# A minibinder against a Kitasatospora DUF4253 protein

The target was a DUF4253 domain-containing protein from Kitasatospora, possibly a single domain of it.

Target sequence: MGYHGWWMLGVVPDGAAAAVRWPGRPAGAAASLAWWREHPGADRERLRVLFESWGHEEGEEEQLDETRWELLRMLEGRPEQERWAFGVRKAFPFHALAFALGPDGVERLPGWAGEFVWDAGQVRERLPEVEAVLGVTGAAREAAFGRAAEWLAGVGDGDGQVAELFEEPLRVLRAAARAGEGAMGVEMVF

Starting design, 63 residues: GRRKFEVLVINNDGNLRAIYIDLEVDDDATRDEIKDLIKDAVRKILGLPEDDDSFHVHFRVID

Computed backbone of the complex, before any changes:
């Protein structure tokens, strides 16, 4: 009866971003982040409702589902060094990362809610900012990892290797940059 | 009726593959019932034990 939310990232050909239809951020994304900024003390339950509202309208979700399938097929056969997947019981992995980073961090990440497709130019241009958001060190790292672990424990998945949520997306983007290729991320229920 | 599915299979390592499965499915089968049939088919295709739950599936009808 359970399901798993999977976040899957990988290197894709430079032409992938032009070849697929990506709807961009949903209309409510800016309002969602604004609300979050206005409620810095929002508890975990309020944030869960917010994060669950991060989908697109029905027609856009149907198109996005087609795009997710197209992008995931491009990952088939990629070497392990060029891809990553992370599964969470009854939740999406990106929500743990969102809880750790807050609204400013989420806004600075590619695409929306962990989902994106970038061509090689975008990877090269935008990777330094993703490094700044995810490459936390010292006390900031301890705090961010603690928040991610807290979120995962709350959905019953407390054994998770939270370091992966910060480190593996950077590893994949760096691999794409080195190869002069694009990158993608999607979340899907299994 | 006879239905065709495109199936994404992901294991605990995060290895992903897409396969096509053709199954006889009751017209009133629920999505959970279809998912169970698909998982049985995946086990046979991959040579896994009948009760192997070390993988997950996402599927869609394509016929």
């Amino acid at each position: 009866m359970g399901y798993h939310g999977w976040w899957m990232l990988g290197v894709v050909p430079d032409g992938a971003a032009a070849a697929v239809r990506w709807p961009g951020r949903p209309a409510g994304a800016a309002a969602s982040l604004a609300w979050w900024r206005e409620h810095p003390g929002a508890d975990r339950e309020r944030l869960r409702v917010l994060f669950e509202s991060w989908g697109h309208e029905e027609g856009e979700e149907e198109q996005l589902d087609e795009t997710r399938w197209e992008l995931l097929r491009m990952l088939e056969g990629r070497p392990e060094q060029e891809r990553w997947a992370f599964g969470v019981r009854k939740a999406f992995p990106f929500h743990a990362l969102a809880f750790a980073l807050g609204p400013d961090g989420v806004e600075r990440l590619p695409g929306w809610a962990g989902e994106f497709v970038w061509d090689a130019g975008q990877v090269r241009e935008r990777l330094p900012e993703v490094e700044a958001v995810l490459g936390v060190t010292g006390a900031a790292r301890e705090a961010a990892f603690g928040r991610a672990a807290e979120w995962l424990a709350g959905v019953g998945d407390g054994d998770g290797q939270v370091a992966e949520l910060f480190e593996e997306p950077l590893r994949v983007l760096r691999a794409a940059a080195r190869a002069g290729e694009g990158a993608m991320g999607v979340e899907m229920v299994f | 009726g006879r239905r065709k599915f495109e199936v994404l299979v992901i294991n605990n390592d995060g290895n992903l593959r897409a396969i096509y499965i053709d199954l006889e499915v009751d017209d009133d089968a629920t999505r959970d019932e279809i998912k169970d049939l698909i998982k049985d088919a995946v086990r046979k295709i991959l040579g896994l034990p009948e009760d192997d739950d070390s993988f997950h599936v996402h599927f869609r009808v394509i016929d």

Nothing here was measured: both the structures and the binding outcomes were estimated by computation.

The binder presented three strands to the target. On strand 1, Glu6 formed a salt bridge with target Arg73, while Leu8 and Ile10 lay against a hydrophobic surface made of target Trp6, Met8, Trp69, Met188 and Phe190. On strand 2, Asn15 hydrogen-bonded to target Arg83 and Leu16 touched target Leu72. On strand 3, His56 and His58 flanked target Phe190, and Arg60 paired with target Glu66. Each round mutated the running best and was compared with it.

## Across the binding face

In round 1, the N15G/L16R variant showed far poorer predicted binding and had no reliable pose. Glycine cannot make Asn15's hydrogen bond to target Arg83, and arginine put a charge where Leu16 had met target Leu72. Either could have been responsible.

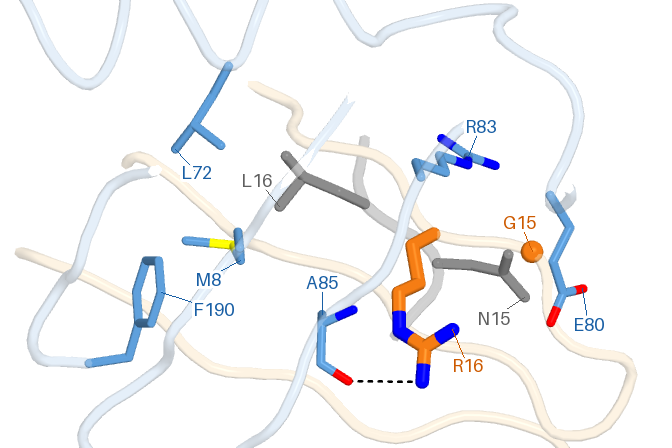
L16R and N15G near target Leu72 and Arg83, with old side chains gray, new ones orange and target residues blue. Here and below, any dashes link polar atoms that lie close in one sampled model; a bond that most other predictions lack is treated as absent in the text.

In round 2, predicted binding after E6D and V57P was about the same. The shorter Asp6 kept the salt bridge to target Arg73 and the contact with target Trp69, while position 57 only grazed target Phe190 either way. The pair was not kept.

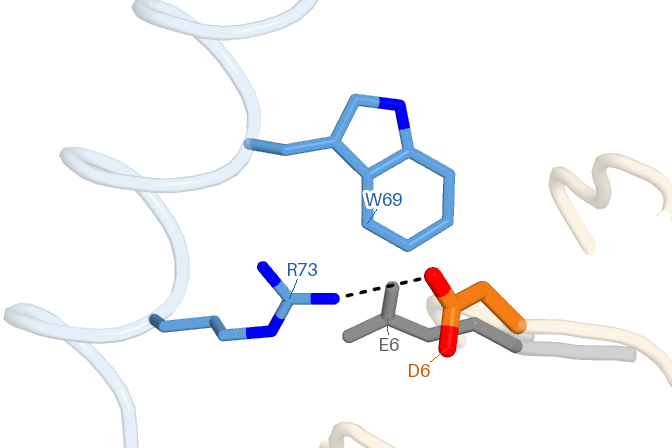
E6D beside target Trp69 and Arg73.

In round 3, H58F was predicted to disfavor complex formation, and the model settled on no clear pose. His58 had lain against target Trp69, Met188 and Phe190 and hydrogen-bonded to the backbone of target Val189. Phenylalanine is larger and cannot make that bond, so it may have fitted poorly.

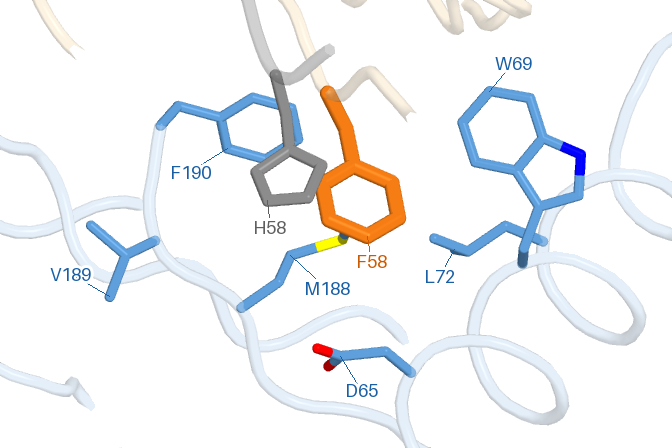
H58F among target Trp69, Met188, Val189 and Phe190.

## The binder helix and the target's Trp69–Glu76 stretch

In round 4, D32N was essentially binding-neutral in the prediction and was set aside. Asp32, on binder helix 1, had only brushed target Met1, and asparagine made no lasting contact. The charge there seemed to matter little.

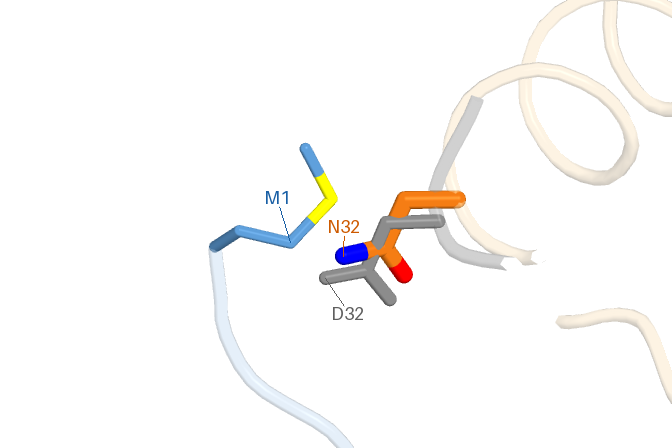
D32N near target Met1.

In round 5, the R17K variant was expected to associate about as readily as the running best and was not adopted. Both positively charged side chains merely skimmed target Glu76.

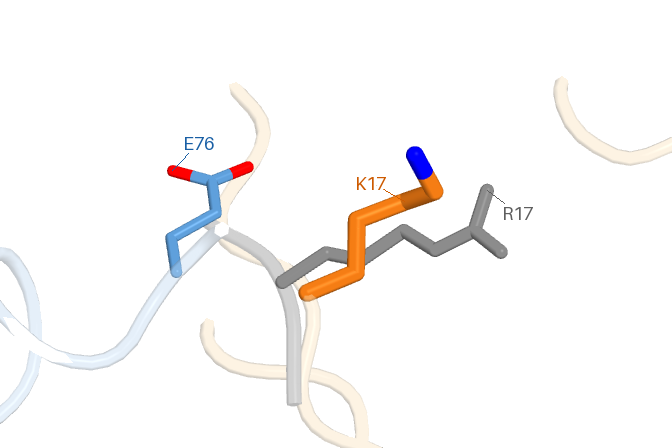
R17K near target Glu76.

In round 6, the E6I variant showed much poorer predicted binding, with no dependable pose. Isoleucine removed the carboxylate that had paired with target Arg73. Since aspartate had been tolerated, the lost charge was a plausible cause.

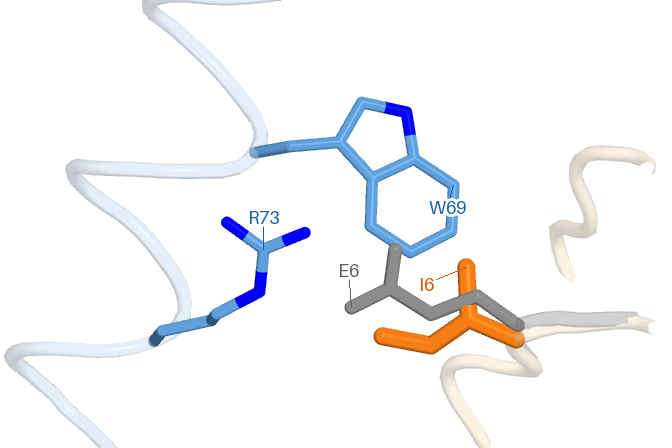
E6I laid onto the earlier design's pose, beside target Trp69 and Arg73.

In round 7, computed binding after A18I was far stronger, and this became the running best. Ala18 had scarcely reached target Glu76. Ile18 rested against target Arg73 and Glu76, and its backbone hydrogen-bonded to Glu76. The larger, branched side chain, well suited to a strand, probably filled space against the aliphatic parts of those charged residues. The gain came despite Asn15 losing its bond to target Arg83.

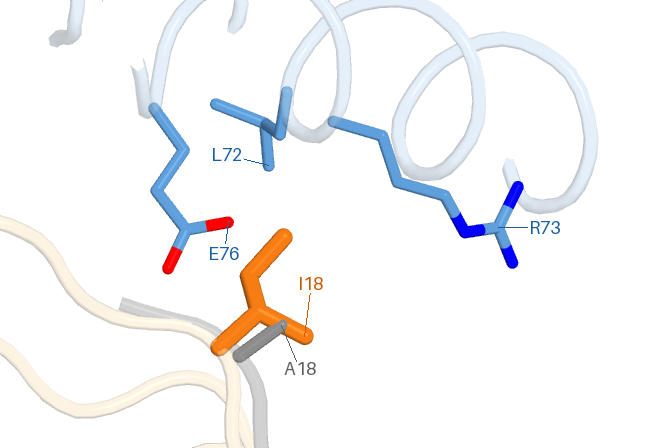
A18I beside target Leu72, Arg73 and Glu76.

In round 8, E6W with N11I was predicted to disfavor complex formation strongly, and no trustworthy pose emerged. Tryptophan replaced the binder's salt-bridging acid with a bulky neutral ring, while Asn11 had hardly touched target Trp6. Losing the partner of target Arg73 was the likelier cause, though the mutations were not separated.

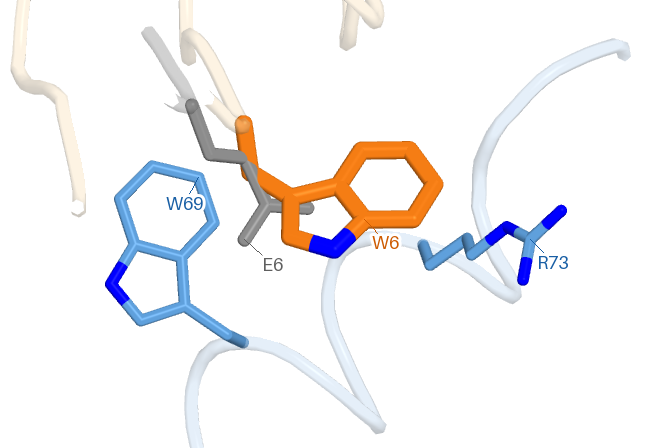
E6W beside target Trp69 and Arg73.

## The aromatic surface around target Trp69 and Phe190

In round 9, H56Q with H58A was a predicted gain for binding, and both were carried forward. Gln56 kept the histidine's contacts with target His4 and Phe190 and made a hydrogen bond to target Trp6. Ala58 touched only target Phe190, giving up Trp69, Met188 and the bond to Val189. Asn15 regained its bond to target Arg83. A flexible amide and a smaller neighbor may have let the strand sit more comfortably, but neither could be credited alone.

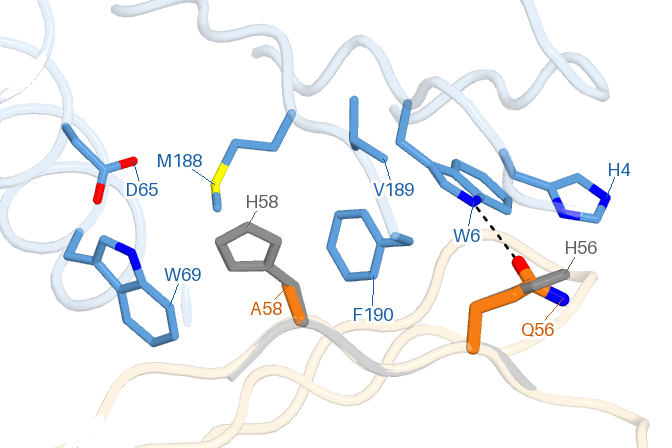
H58A and H56Q near target His4, Trp6, Trp69 and Phe190.

In round 10, the V7T/R60A variant was expected to associate far less readily than the running best. Thr7 lost valine's faint contact with target Trp69, and Asn15 let go of target Arg83. Arg60, by now no longer paired with target Glu66, had lain on Trp69 close to the like charge of target Arg73. Alanine removed that charge and still touched Trp69, so the contacts did not readily explain so large a loss.

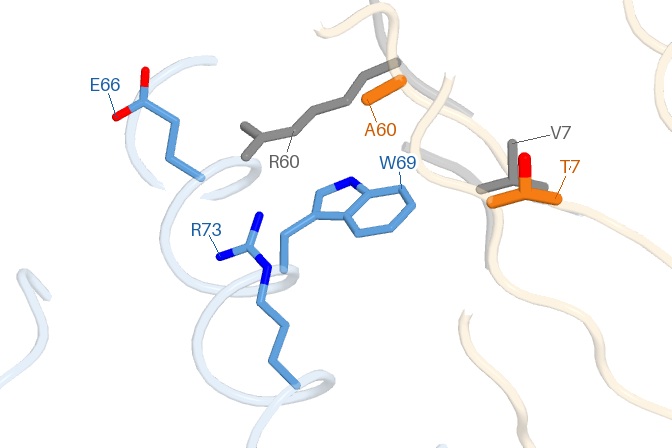
R60A and V7T near target Glu66, Trp69 and Arg73.

In round 11, the L8A/F59W variant showed better predicted binding and became the running best. Binder Leu8 had contacted target Trp69, Leu72, Met188 and Phe190, whereas alanine kept only Trp69 and Phe190. Position 59 stayed at the fringe of Trp69. Less bulk at position 8 might have allowed a closer fit, or Trp59 might have acted within the binder; the contacts did not settle it.

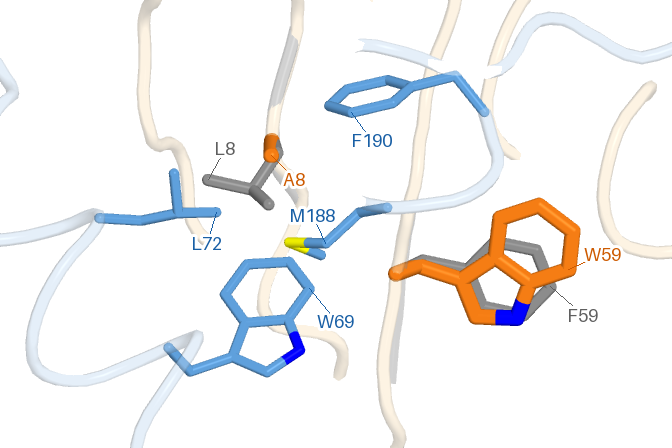
L8A and F59W near target Trp69, Leu72, Met188 and Phe190.

## Around target Arg73, Glu76 and Arg83

In round 12, modelled binding after E6K was weaker. Lysine still lay on target Trp69, but the reversed charge ended the salt bridge with target Arg73. Binder Arg60 moved away from Arg73 and paired with target Asp65, which apparently did not compensate.

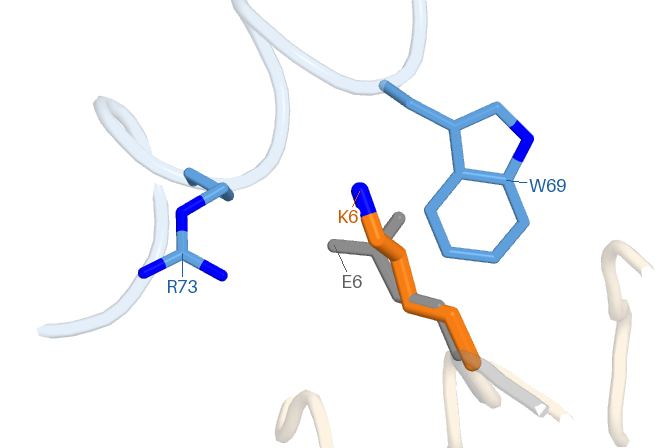
E6K beside target Trp69 and Arg73.

In round 13, L16N with D32A was predicted to disfavor complex formation. Leu16 had by then settled against target Leu75; asparagine instead touched target Met8 and hydrogen-bonded to target Arg83. Ala32 lost a marginal contact with target Met1. Asn15 gained packing against target Arg83, as did Ala58 against target Trp69. Since position 32 had seemed indifferent, the loss of leucine's hydrophobic contact was the likelier cause.

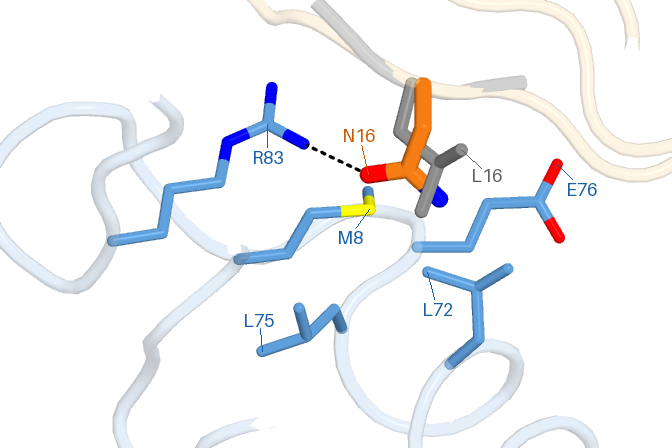
L16N among target Met8, Leu75 and Arg83.

In round 14, R17K, tried on the newer background, was again about binding-neutral in the prediction and was left out. Lysine, like arginine, stayed on the margin of target Glu76.

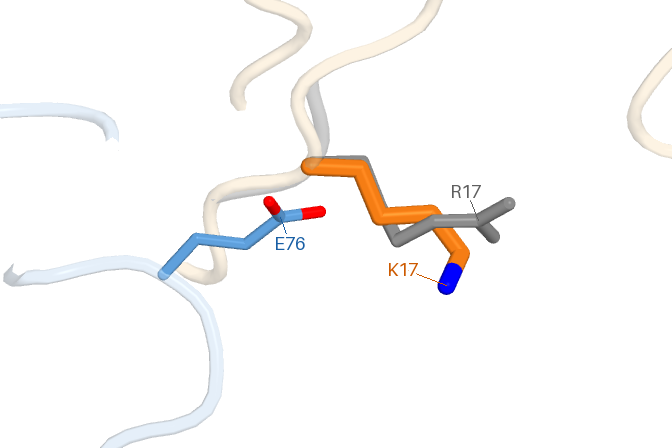
R17K beside target Glu76.

In round 15, the E6L variant was expected to associate less readily than the running best. Leucine kept the contact with target Trp69 but could not form the salt bridge. Binder Tyr20 gained a hydrogen bond to target Arg73 and Arg60 moved away from it, yet these shifts seemed a poor substitute for the ion pair.

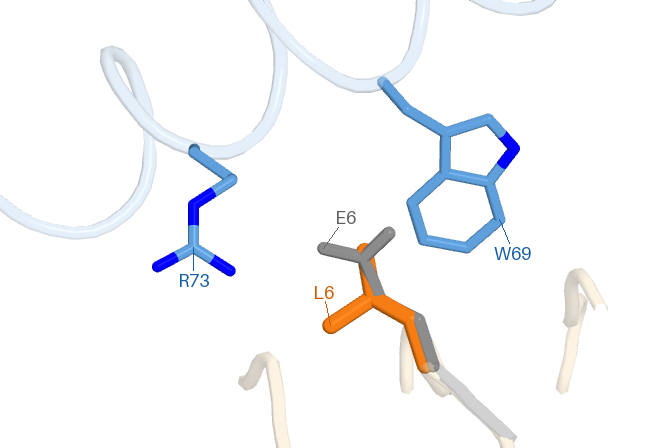
E6L beside target Trp69 and Arg73.

## Strands 1 and 3 against the target's tryptophans

In round 16, the R17K/A58F variant showed far poorer predicted binding. Lys17 remained peripheral. Phe58 reached target Trp6 as well as Phe190, but binder Ala8 and Ile10 lost Phe190, and Gln56 lost target His4. New contacts formed between the Gly14 backbone and target Arg83, and between binder Arg31 and Phe190. As R17K alone had been neutral, the ring at 58 probably pushed its neighbors out of place, consistent with round 3.

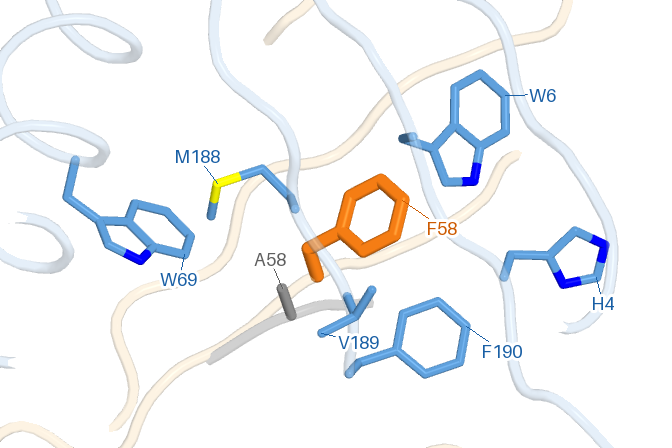
A58F among target His4, Trp6, Trp69 and Phe190.

In round 17, predicted binding after I18R and R60W was much weaker, with no convincing pose. Arginine replaced the isoleucine that had rested on target Glu76 and may have been repelled by nearby target Arg73. Tryptophan put a rigid ring where Arg60 had lain on target Trp69. Their effects could not be told apart.

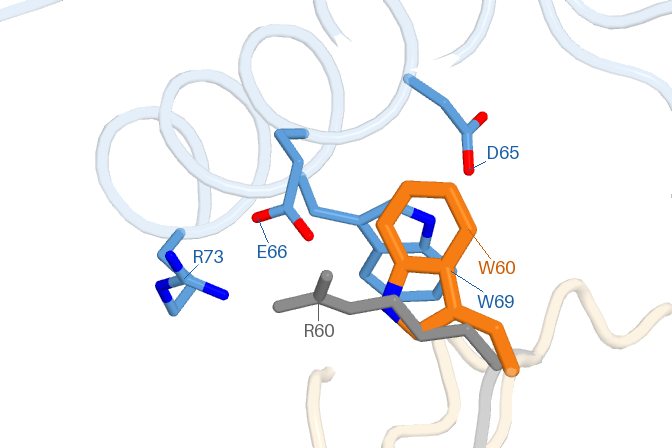
R60W laid onto the earlier design's pose, near target Glu66, Trp69 and Arg73.

In round 18, E6R with I10T was computed to disfavor complex formation strongly. Arg6 stayed on target Trp69 and paired with target Glu66, but now set a positive charge beside target Arg73. Thr10 kept isoleucine's contacts with target Trp6, Met8 and Phe190, though with a smaller, more polar side chain. Gln56 lost its bond to target Trp6. New links from Gly14, Tyr20 and Arg60 to target Arg83, Arg73 and Asp65, respectively, did not rescue it. Either mutation could have contributed.

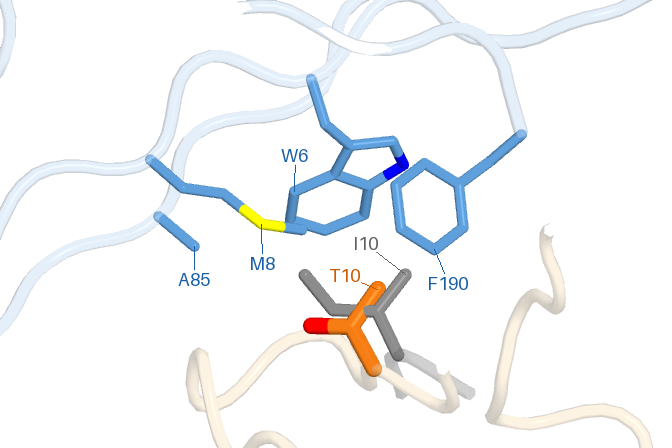
I10T among target Trp6, Met8, Ala85 and Phe190.

## The complete interface

The overall best was the round 11 design, carrying L8A, A18I, H56Q, H58A and F59W. It had a confidently modelled interface and was predicted to bind far better than the start.

Final design: GRRKFEVAVINNDGNLRIIYIDLEVDDDATRDEIKDLIKDAVRKILGLPEDDDSFQVAWRVID

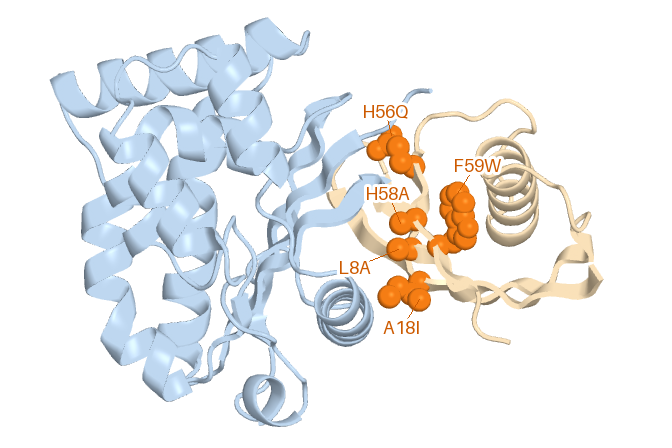
The whole final complex, with the target pale blue, the binder pale orange and side chains that differ from the start as orange spheres.

The predictions favored an acid at binder position 6, lying on target Trp69 and paired with target Arg73; hydrophobic and positive replacements all fared worse. They also favored isoleucine at 18 against target Glu76, the only gain traced to a single mutation.

Around target Phe190, the favored combination was alanine at 8 and 58, hydrophobic Ile10, and Gln56 hydrogen-bonded to target Trp6, although the changes there were adopted in pairs. Phenylalanine at 58 was disfavored in both backgrounds.

On weaker evidence from paired mutations, the predictions supported keeping Asn15 for target Arg83, Leu16 for target Leu75 and Arg60 for target Trp69. Positions 17 and 32 tolerated conservative changes. Overall, they favored a well-placed ion pair and modest side chains over extra bulk on the target's aromatic surface.